# Side-chain requirements of a minibinder for a LysR family regulator

The starting design is an 81-residue minibinder that lays a strand and a helix against its target, a LysR family transcriptional regulator from Bacteroidota, of which the sequence shown may be a single domain.

Target sequence: MAGSKGSKYYDTFLHYTVWLENRSTGRVVDEQLFRLLKAVEESGSLTSAADSLDLSYRKAWGDLKKASELLGFPLVETTRGGKEGGHTRLTTDGRELVQAMEELREDITLAIHRVTKKFFHKINH

Starting design: MDDIKITRTPDYIRVENPDLGITIISPRKNPISEEEFVALAPELMEIYAKGKEKHKSDDEEPIKLIILISSDDDDDDDDDD

Here is the predicted structure of the unmutated complex.
């Protein structure tokens, strides 16, 4: 009764999760941090970015600071002169990280489709 | 030198390249076959190697890339009672 032959495989998009990891601390740049960085780039505001991901400001800032320390370079820069919450921007390194992760993810997606497409026809028989 | 390490457990298959600093994992419940996954790994490693080259982040970092392959039938849950 069980064991639909490849119908799940046909209807399934293989997915992936990608993150950077440090052996002692675990995930350094996970999906949530990656989305946070993109949201900061789009809005210019860490508060707005955190809200869009249902994160507190302190959590978001703490995660960014921790990741920056483990990576060895700052990911964001904040203008402190702001009277009502500073302006937050990605650093050059932060922007490069986001772009590298975006390119990596797109290439991973294409590779998965390429490989599973080749084997999919053969295996399903 | 790239010594690829393949680890097989009841729960997943893991392919590692320690020199490159990448680990790719596929849970066994995924519909992707072991053969497909092992064929996929070198392509993913090449993609990462290219990205590292552009970033110029060298071997001084204790950071590695983890890629977890999953099958999400948008709630594919083979729950049976």
């Amino acid at each position: 009764m069980a064991g639909s032959k490849g119908s799940k495989y046909y209807d399934t998009f293989l997915h992936y999760t990608v993150w950077l990891e440090n052996r002692s601390t675990g995930r350094v740049v996970d999906e949530q941090l990656f989305r946070l960085l993109k949201a900061v780039e789009e809005s210019g505001s860490l508060t707005s970015a955190a809200d869009s991901l249902d994160l507190s400001y302190r959590k978001a800032w703490g995660d960014l600071k921790k990741a920056s320390e483990l990576l060895g370079f700052p990911l964001v820069e904040t203008t402190r002169g702001g009277k009502e919450g500073g302006h937050t921007r990605l650093t050059t390194d932060g922007r490069e990280l986001v772009q590298a992760m975006e390119e990596l993810r797109e290439d991973i997606t294409l590779a998965i489709h390429r490989v599973t497409k080749k084997f999919f026809h053969k295996i399903n028989h | 030198m790239d010594d690829i390490k393949i680890t097989r457990t009841p729960d997943y298959i893991r392919v590692e390249n320690p020199d490159l600093g990448i680990t790719i994992i596929s849970p066994r419940k995924n519909p992707i076959s072991e053969e497909e996954f092992v064929a996929l790994a070198p392509e993913l490693m090449e993609i990462y190697a290219k990205g590292k080259e552009k970033h110029k982040s060298d071997d001084e970092e204790p950071i590695k890339l983890i890629i977890l392959i999953s099958s999400d039938d948008d709630d594919d849950d083979d729950d049976d009672d």

The binder's fourth strand pairs with a target strand, with backbone hydrogen bonds running from binder K64, I66, L68 and S70 to target E21, W19, T17 and H15, respectively. Between them, binder L65 and I67 reach nonpolar residues of both the target's strand and its long helix. The binder's first helix lies along that same helix, making hydrophobic contacts through L40 and L44 and salt bridges from E43 and K54 to target R114 and E103.

All structures and effects on binding described here are computed, so they are plausible estimates and not measurements. Each variant is built on, and compared with, the best design up to that point, called the parent sequence.

## 1. L40->I + D72->N + D78->R

If L40->I + D72->N + D78->R is engineered into the binder, the target is predicted to find it a looser partner. In the parent sequence, L40 rests against target A111, I112 and V115, loop residue D72 touches target H15, and D78 has no lasting contact. The variant cannot be placed reliably on the target. A β-branched isoleucine may suit the helix less well than leucine, but the replacements cannot be judged separately.

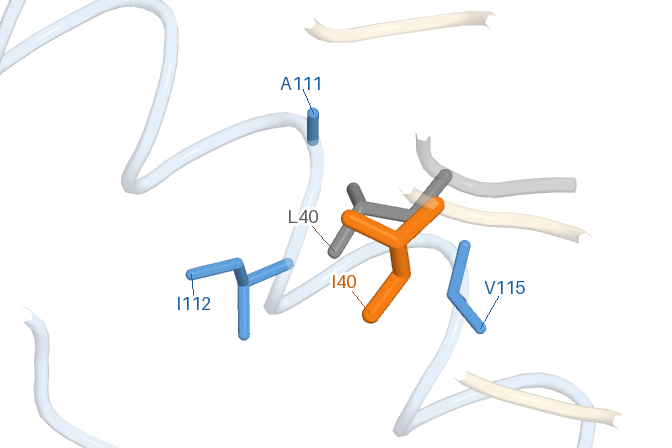
L40->I beside target A111, I112 and V115, with the old side chain in gray, the new one in orange and target residues in blue. Each close-up shows one of several predicted models, with close polar atoms joined by dashes; the discussion ignores those that don't recur across predictions.

## 2. I67->F

In the I67->F variant, the binder's modelled hold on the target is much weaker. I67 projects from the pairing strand toward target V18 and I108, whereas phenylalanine yields no dependable complex. Both side chains are hydrophobic, so the likely difficulty is fitting a rigid ring between the target's strand and helix.

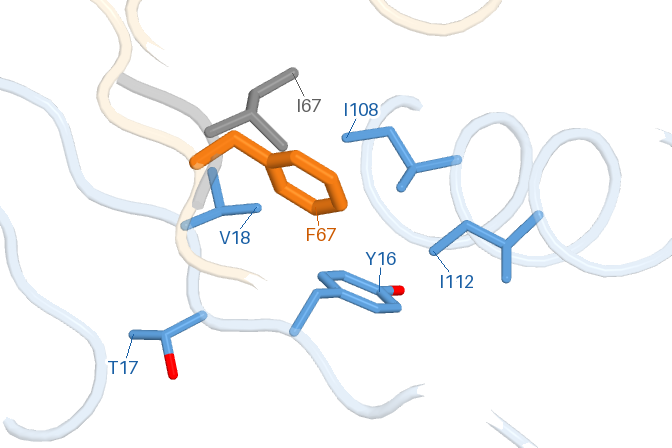
I67->F with target Y16, V18, I108 and I112.

## 3. E35->Y + I63->W + I67->P

Incorporating E35->Y + I63->W + I67->P is expected to reduce affinity sharply. In the parent sequence, helical E35 grazes target F119, while in the strand I63 meets target L20 and N22 and I67 meets target V18 and I108. No convincing binding mode remains. Proline lacks an amide hydrogen and tends to distort strands, which makes it a plausible cause, although this variant does not isolate it.

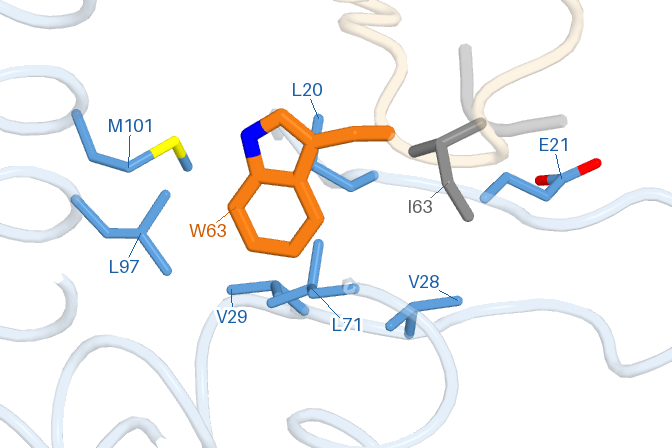
I63->W, with the variant laid onto the earlier design's pose, near target L20, E21, V29 and L71.

## 4. I69->M

Relative to the parent sequence, I69->M reduces predicted binding. I69, in the pairing strand, only brushes target H15, Y16 and I112, while methionine settles against target L14, Y16 and I112. This fuller contact does not explain the loss, which may reflect the exchange of a strand-favoring side chain for a more flexible one.

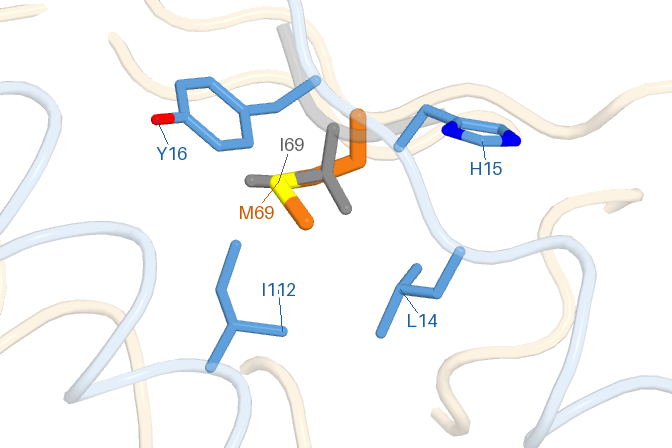
I69->M among target L14, H15, Y16 and I112.

## 5. G51->L

Should the binder carry G51->L, its computed affinity for the target rises. G51, in the first helix, makes no persistent contact, whereas leucine reaches target A100 and L104. Binder K64 also gains contact with target E21. Leucine probably fills a nonpolar gap between the helices, and it may also steady the binder's helix better than glycine does. This variant becomes the parent sequence.

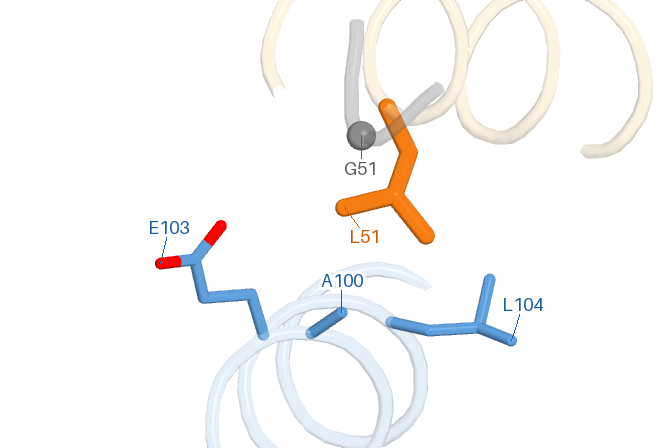
G51->L opposite target A100, E103 and L104.

## 6. L51->H

With L51->H built in, the target is expected to find the binder a looser partner. Histidine keeps the contact with target L104, trades target A100 for E103 and forms a hydrogen bond to target D107. That polar bond apparently does not repay the loss of leucine's hydrophobic fit, and L51 is retained.

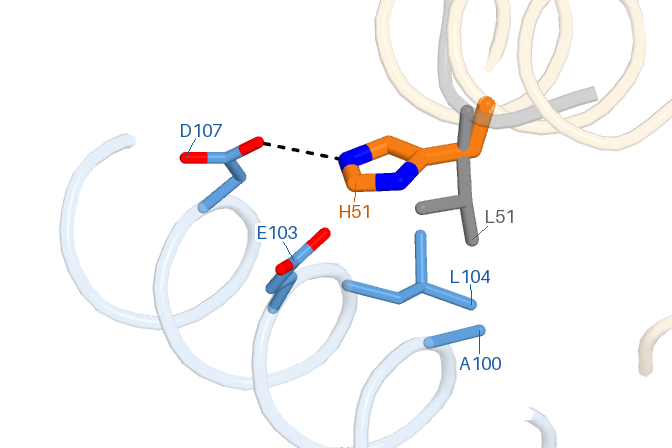
L51->H with target A100, E103, L104 and D107.

## 7. E43->W

In the E43->W variant, the binder's predicted hold is weaker. The helical glutamate forms a salt bridge with target R114. Tryptophan lies against target A111 and R114 but offers no countercharge, and the backbone hydrogen bond between binder P62 and target R23 also disappears. Charge pairing seems more valuable here than added nonpolar surface.

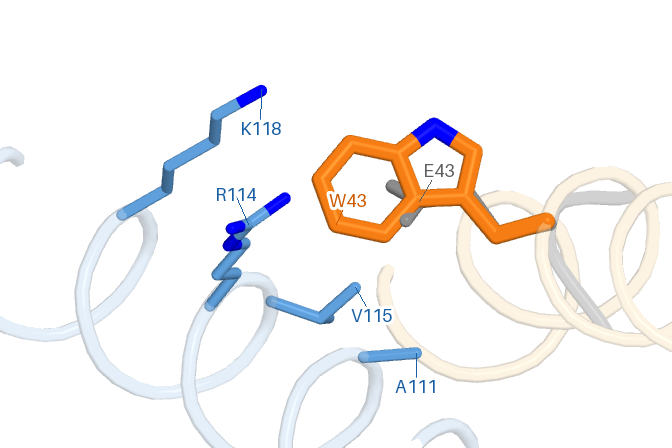
E43->W alongside target A111, R114, V115 and K118.

## 8. L68->N

Incorporating L68->N lowers computed affinity. Either residue bonds to the backbone of target T17 and touches target W19, so the local contacts do not explain the result. Farther away, binder P62 loses its bond to target R23, and binder K64 its packing against target E21. Asparagine may be a poorer strand former and a less suitable neighbor for an indole ring.

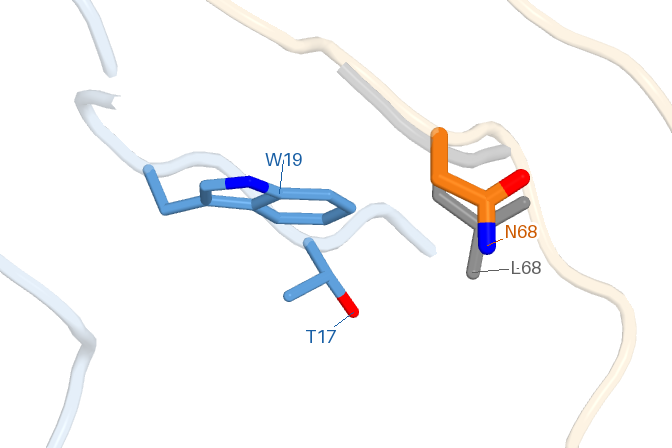
L68->N next to target T17 and W19.

## 9. L40->R

The effect of L40->R on predicted binding is a large reduction. Leucine sits on the hydrophobic patch of target A111, I112 and V115, and with arginine the binder has no well-defined position. Burying a long, charged side chain on this patch is probably too costly.

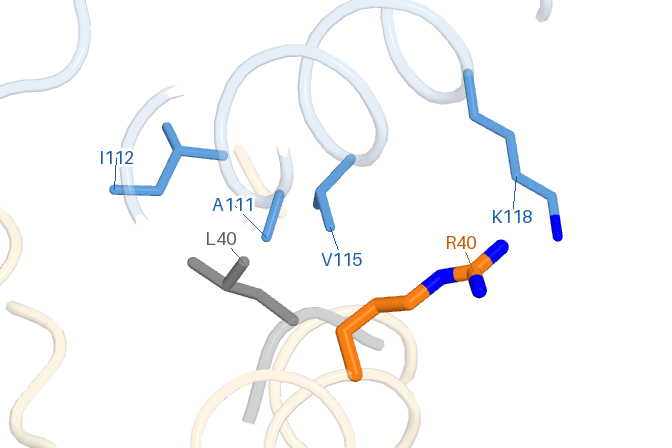
L40->R facing target A111, I112, V115 and K118.

## 10. L40->K

Should the binder carry L40->K, its affinity is expected to fall steeply. Leucine's contacts with target A111, I112 and V115 again give way to an uncertain complex. Lysine's resemblance to arginine in outcome supports the inference that an aliphatic stem cannot stand in for leucine when it ends in a charge.

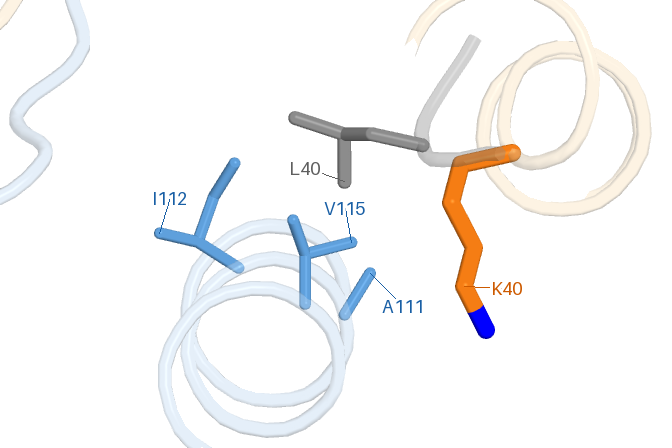
L40->K against target A111, I112 and V115.

## 11. L51->I

If L51->I is introduced, the target is predicted to find the binder an essentially unchanged partner. Isoleucine preserves the contacts with target A100 and L104 and adds target E103, although binder K64 no longer leans on target E21. The site appears to need aliphatic bulk more than a particular branching pattern. The parent sequence keeps leucine.

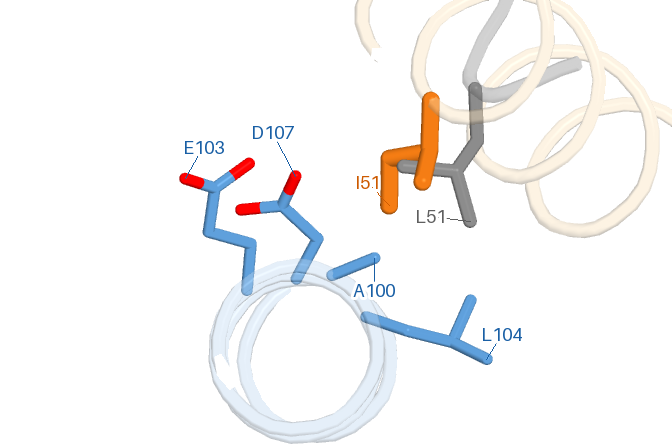
L51->I near target A100, E103, L104 and D107.

## 12. I66->G

In the I66->G variant, the binder's modelled hold is about the same. Glycine gives up isoleucine's side-chain contacts with target W19 and E21 but maintains the backbone hydrogen bond to W19. This strand position therefore seems to contribute mainly through its backbone. With no gain from the replacement, I66 stays.

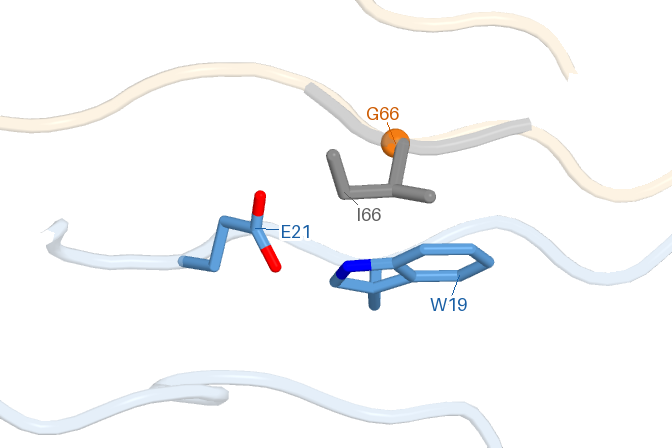
I66->G beside target W19 and E21.

## 13. S71->Y

Incorporating S71->Y is not expected to alter affinity appreciably. At the end of the pairing strand, serine only skims target F13, L14 and H15. Tyrosine makes firmer contact with L14, but binder P31 loses its own contact with that residue. The two changes may cancel, and the replacement is not kept.

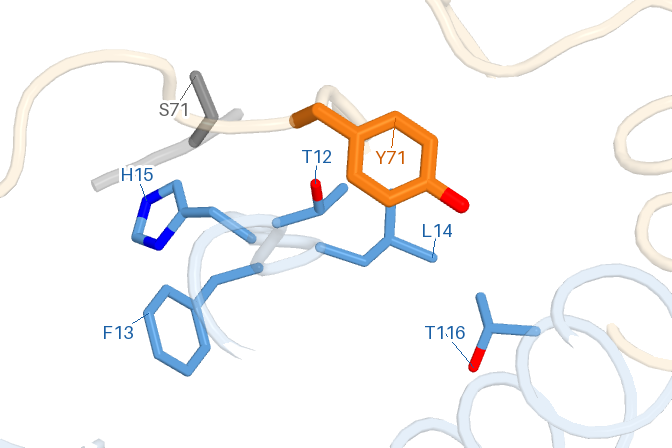
S71->Y with target F13, L14, H15 and T116.

## 14. P31->V + E36->D + L40->N

Relative to the parent sequence, P31->V + E36->D + L40->N greatly reduces predicted binding. Beforehand, loop residue P31 touches target L14, helical E36 lies against target V115 and F119, and L40 covers its hydrophobic patch. Afterward, no trustworthy arrangement emerges. A penalty for polar asparagine would agree with the earlier results at position 40, but the other replacements may share responsibility.

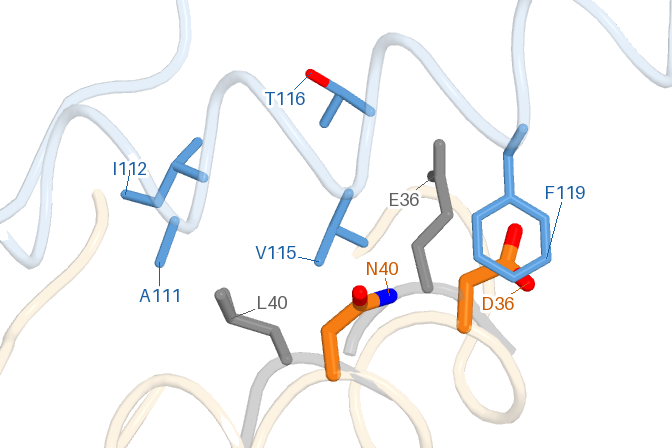
L40->N + E36->D, with the variant laid onto the earlier design's pose, near target A111, I112, V115 and F119.

## 15. I67->R

Should the binder carry I67->R, its computed affinity falls markedly. Isoleucine fits against target V18 and I108, whereas the arginine variant cannot be positioned with any certainty. Arginine brings both bulk and charge. Together with the phenylalanine result, this suggests a confined, nonpolar site.

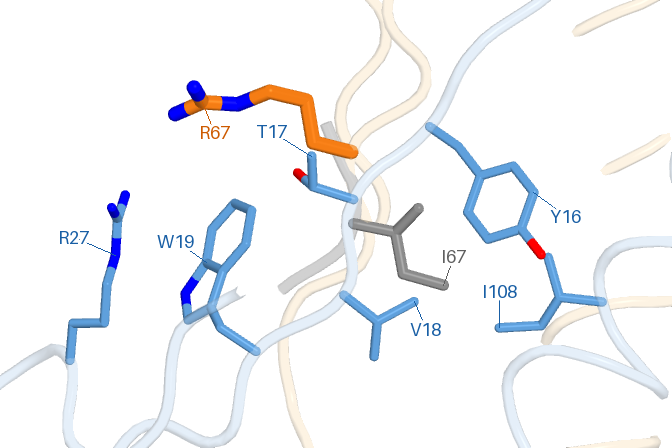
I67->R among target Y16, V18, W19 and I108.

## 16. I63->W

If I63->W alone is engineered into the binder, the target is predicted to find it a tighter partner. At the start of the pairing strand, isoleucine contacts target L20 and N22. Tryptophan retains these and extends to target E21, V29, L70 and L71, probably covering hydrophobic surface beyond isoleucine's reach. Elsewhere, binder P18 gains a backbone hydrogen bond to target R23 and binder E35 a salt bridge to target K122, while binder L65 and I66 lose contact with target V18 and E21, respectively.

This variant becomes the parent sequence. It also suggests that the loss in variant 3 comes from the accompanying replacements, although the background there differs at position 51.

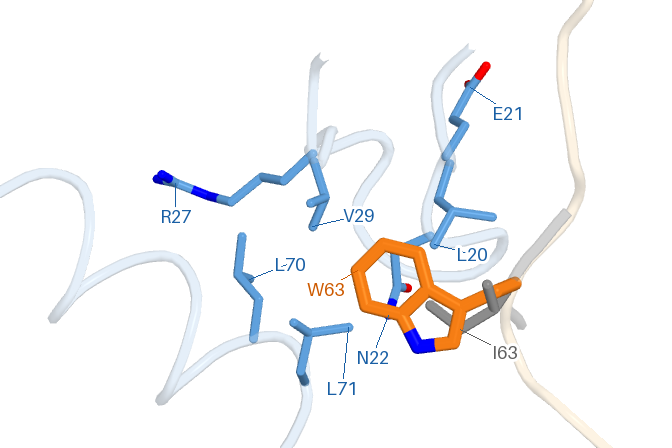
I63->W with target L20, E21, N22, V29, L70 and L71.

## 17. S33->P + E36->L + S70->K

In the S33->P + E36->L + S70->K variant, the binder's modelled hold is stronger. Loop residue S33 has no stable contact, whereas proline meets target F119. Leucine at position 36 touches target V115 and F119, as glutamate does, but is a better chemical match for them. Lysine at position 70 keeps the backbone bond to target H15 and also rests against that residue.

Binder E61 gains a backbone hydrogen bond to target R23, and binder L65 and I66 recover their lost contacts, while binder P31 and L40 release target L14 and A111, respectively. Better nonpolar coverage of F119 is a reasonable explanation, but no single replacement can be credited. All three are carried forward.

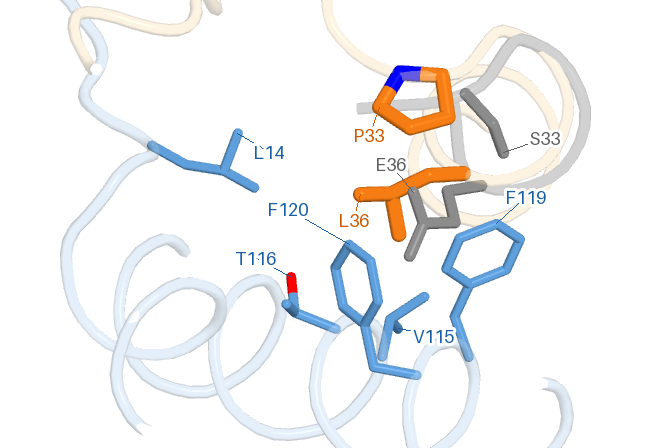
E36->L + S33->P near target L14, V115, T116 and F119.

## 18. P62->N + K64->R + I66->V

Incorporating P62->N + K64->R + I66->V leaves predicted affinity about where it is. The backbone bonds from these positions to target R23, E21 and W19 persist, and valine reproduces isoleucine's contacts. Arginine lacks lysine's packing against target E21 and R23, and binder W63 shifts from target V29 to V28. The intact strand pairing may account for the tolerance. The parent sequence is retained.

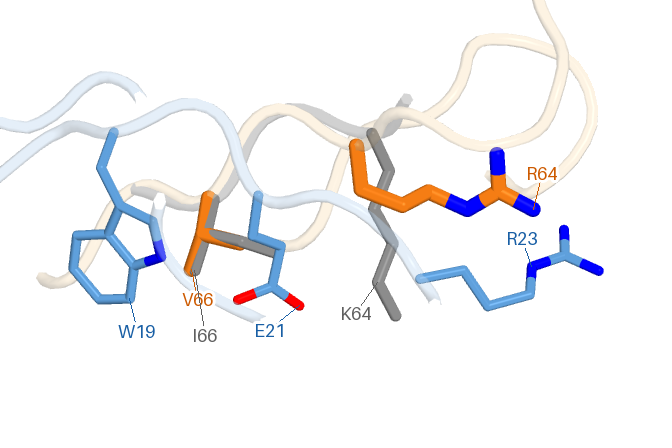
I66->V + K64->R opposite target W19, E21 and R23.

## 19. P62->N

On its own, P62->N reduces computed binding relative to the parent sequence. Both residues bond to the backbone of target R23, so the contacts offer no explanation. Proline may help to preorganize the loop entering the strand. If so, the other replacements in variant 18 presumably offset its removal.

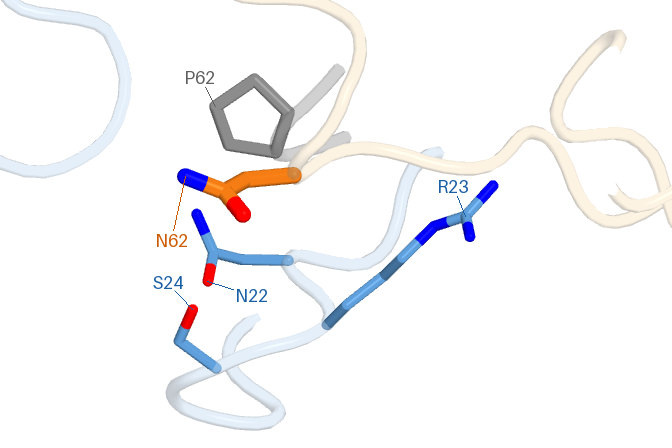
P62->N beside target N22, R23 and S24.

## The final design and what the target favors

The best design is variant 17, which carries S33->P + E36->L + G51->L + I63->W + S70->K. It is predicted to bind far better than the starting design, and its interface is modelled with confidence.

Final design: MDDIKITRTPDYIRVENPDLGITIISPRKNPIPEELFVALAPELMEIYAKLKEKHKSDDEEPWKLIILIKSDDDDDDDDDD

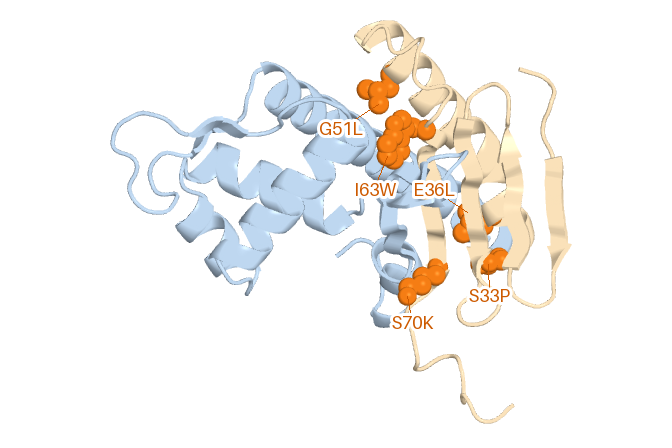
The whole final complex, with the target in pale blue, the binder in pale orange and side chains that differ from the start as orange spheres.

The predictions favor a binder that pairs a strand with target H15 through E21 and covers the neighboring helix with hydrophobic side chains of suitable size. On the binder's strand, they favor a compact isoleucine at position 67, against target V18 and I108, but a large aromatic residue at 63, reaching target V29, L70 and L71. Binder P62, L68 and I69 each fare better than the single replacement tried, whereas position 66 tolerates even glycine.

On the binder's helix, they favor leucine at 40 for target I112 and V115, leucine or isoleucine at 51 for target A100 and L104, and glutamate at 43 to pair with target R114. Nonpolar residues at binder positions 33 and 36, beside target F119, are supported only as a set with lysine at 70.

The predictions argue most strongly against positive charge at binder position 40 and against bulky or charged residues at 67. They also caution against counting on new contacts alone, since histidine at 51, tryptophan at 43 and methionine at 69 each add an interaction yet lower predicted binding.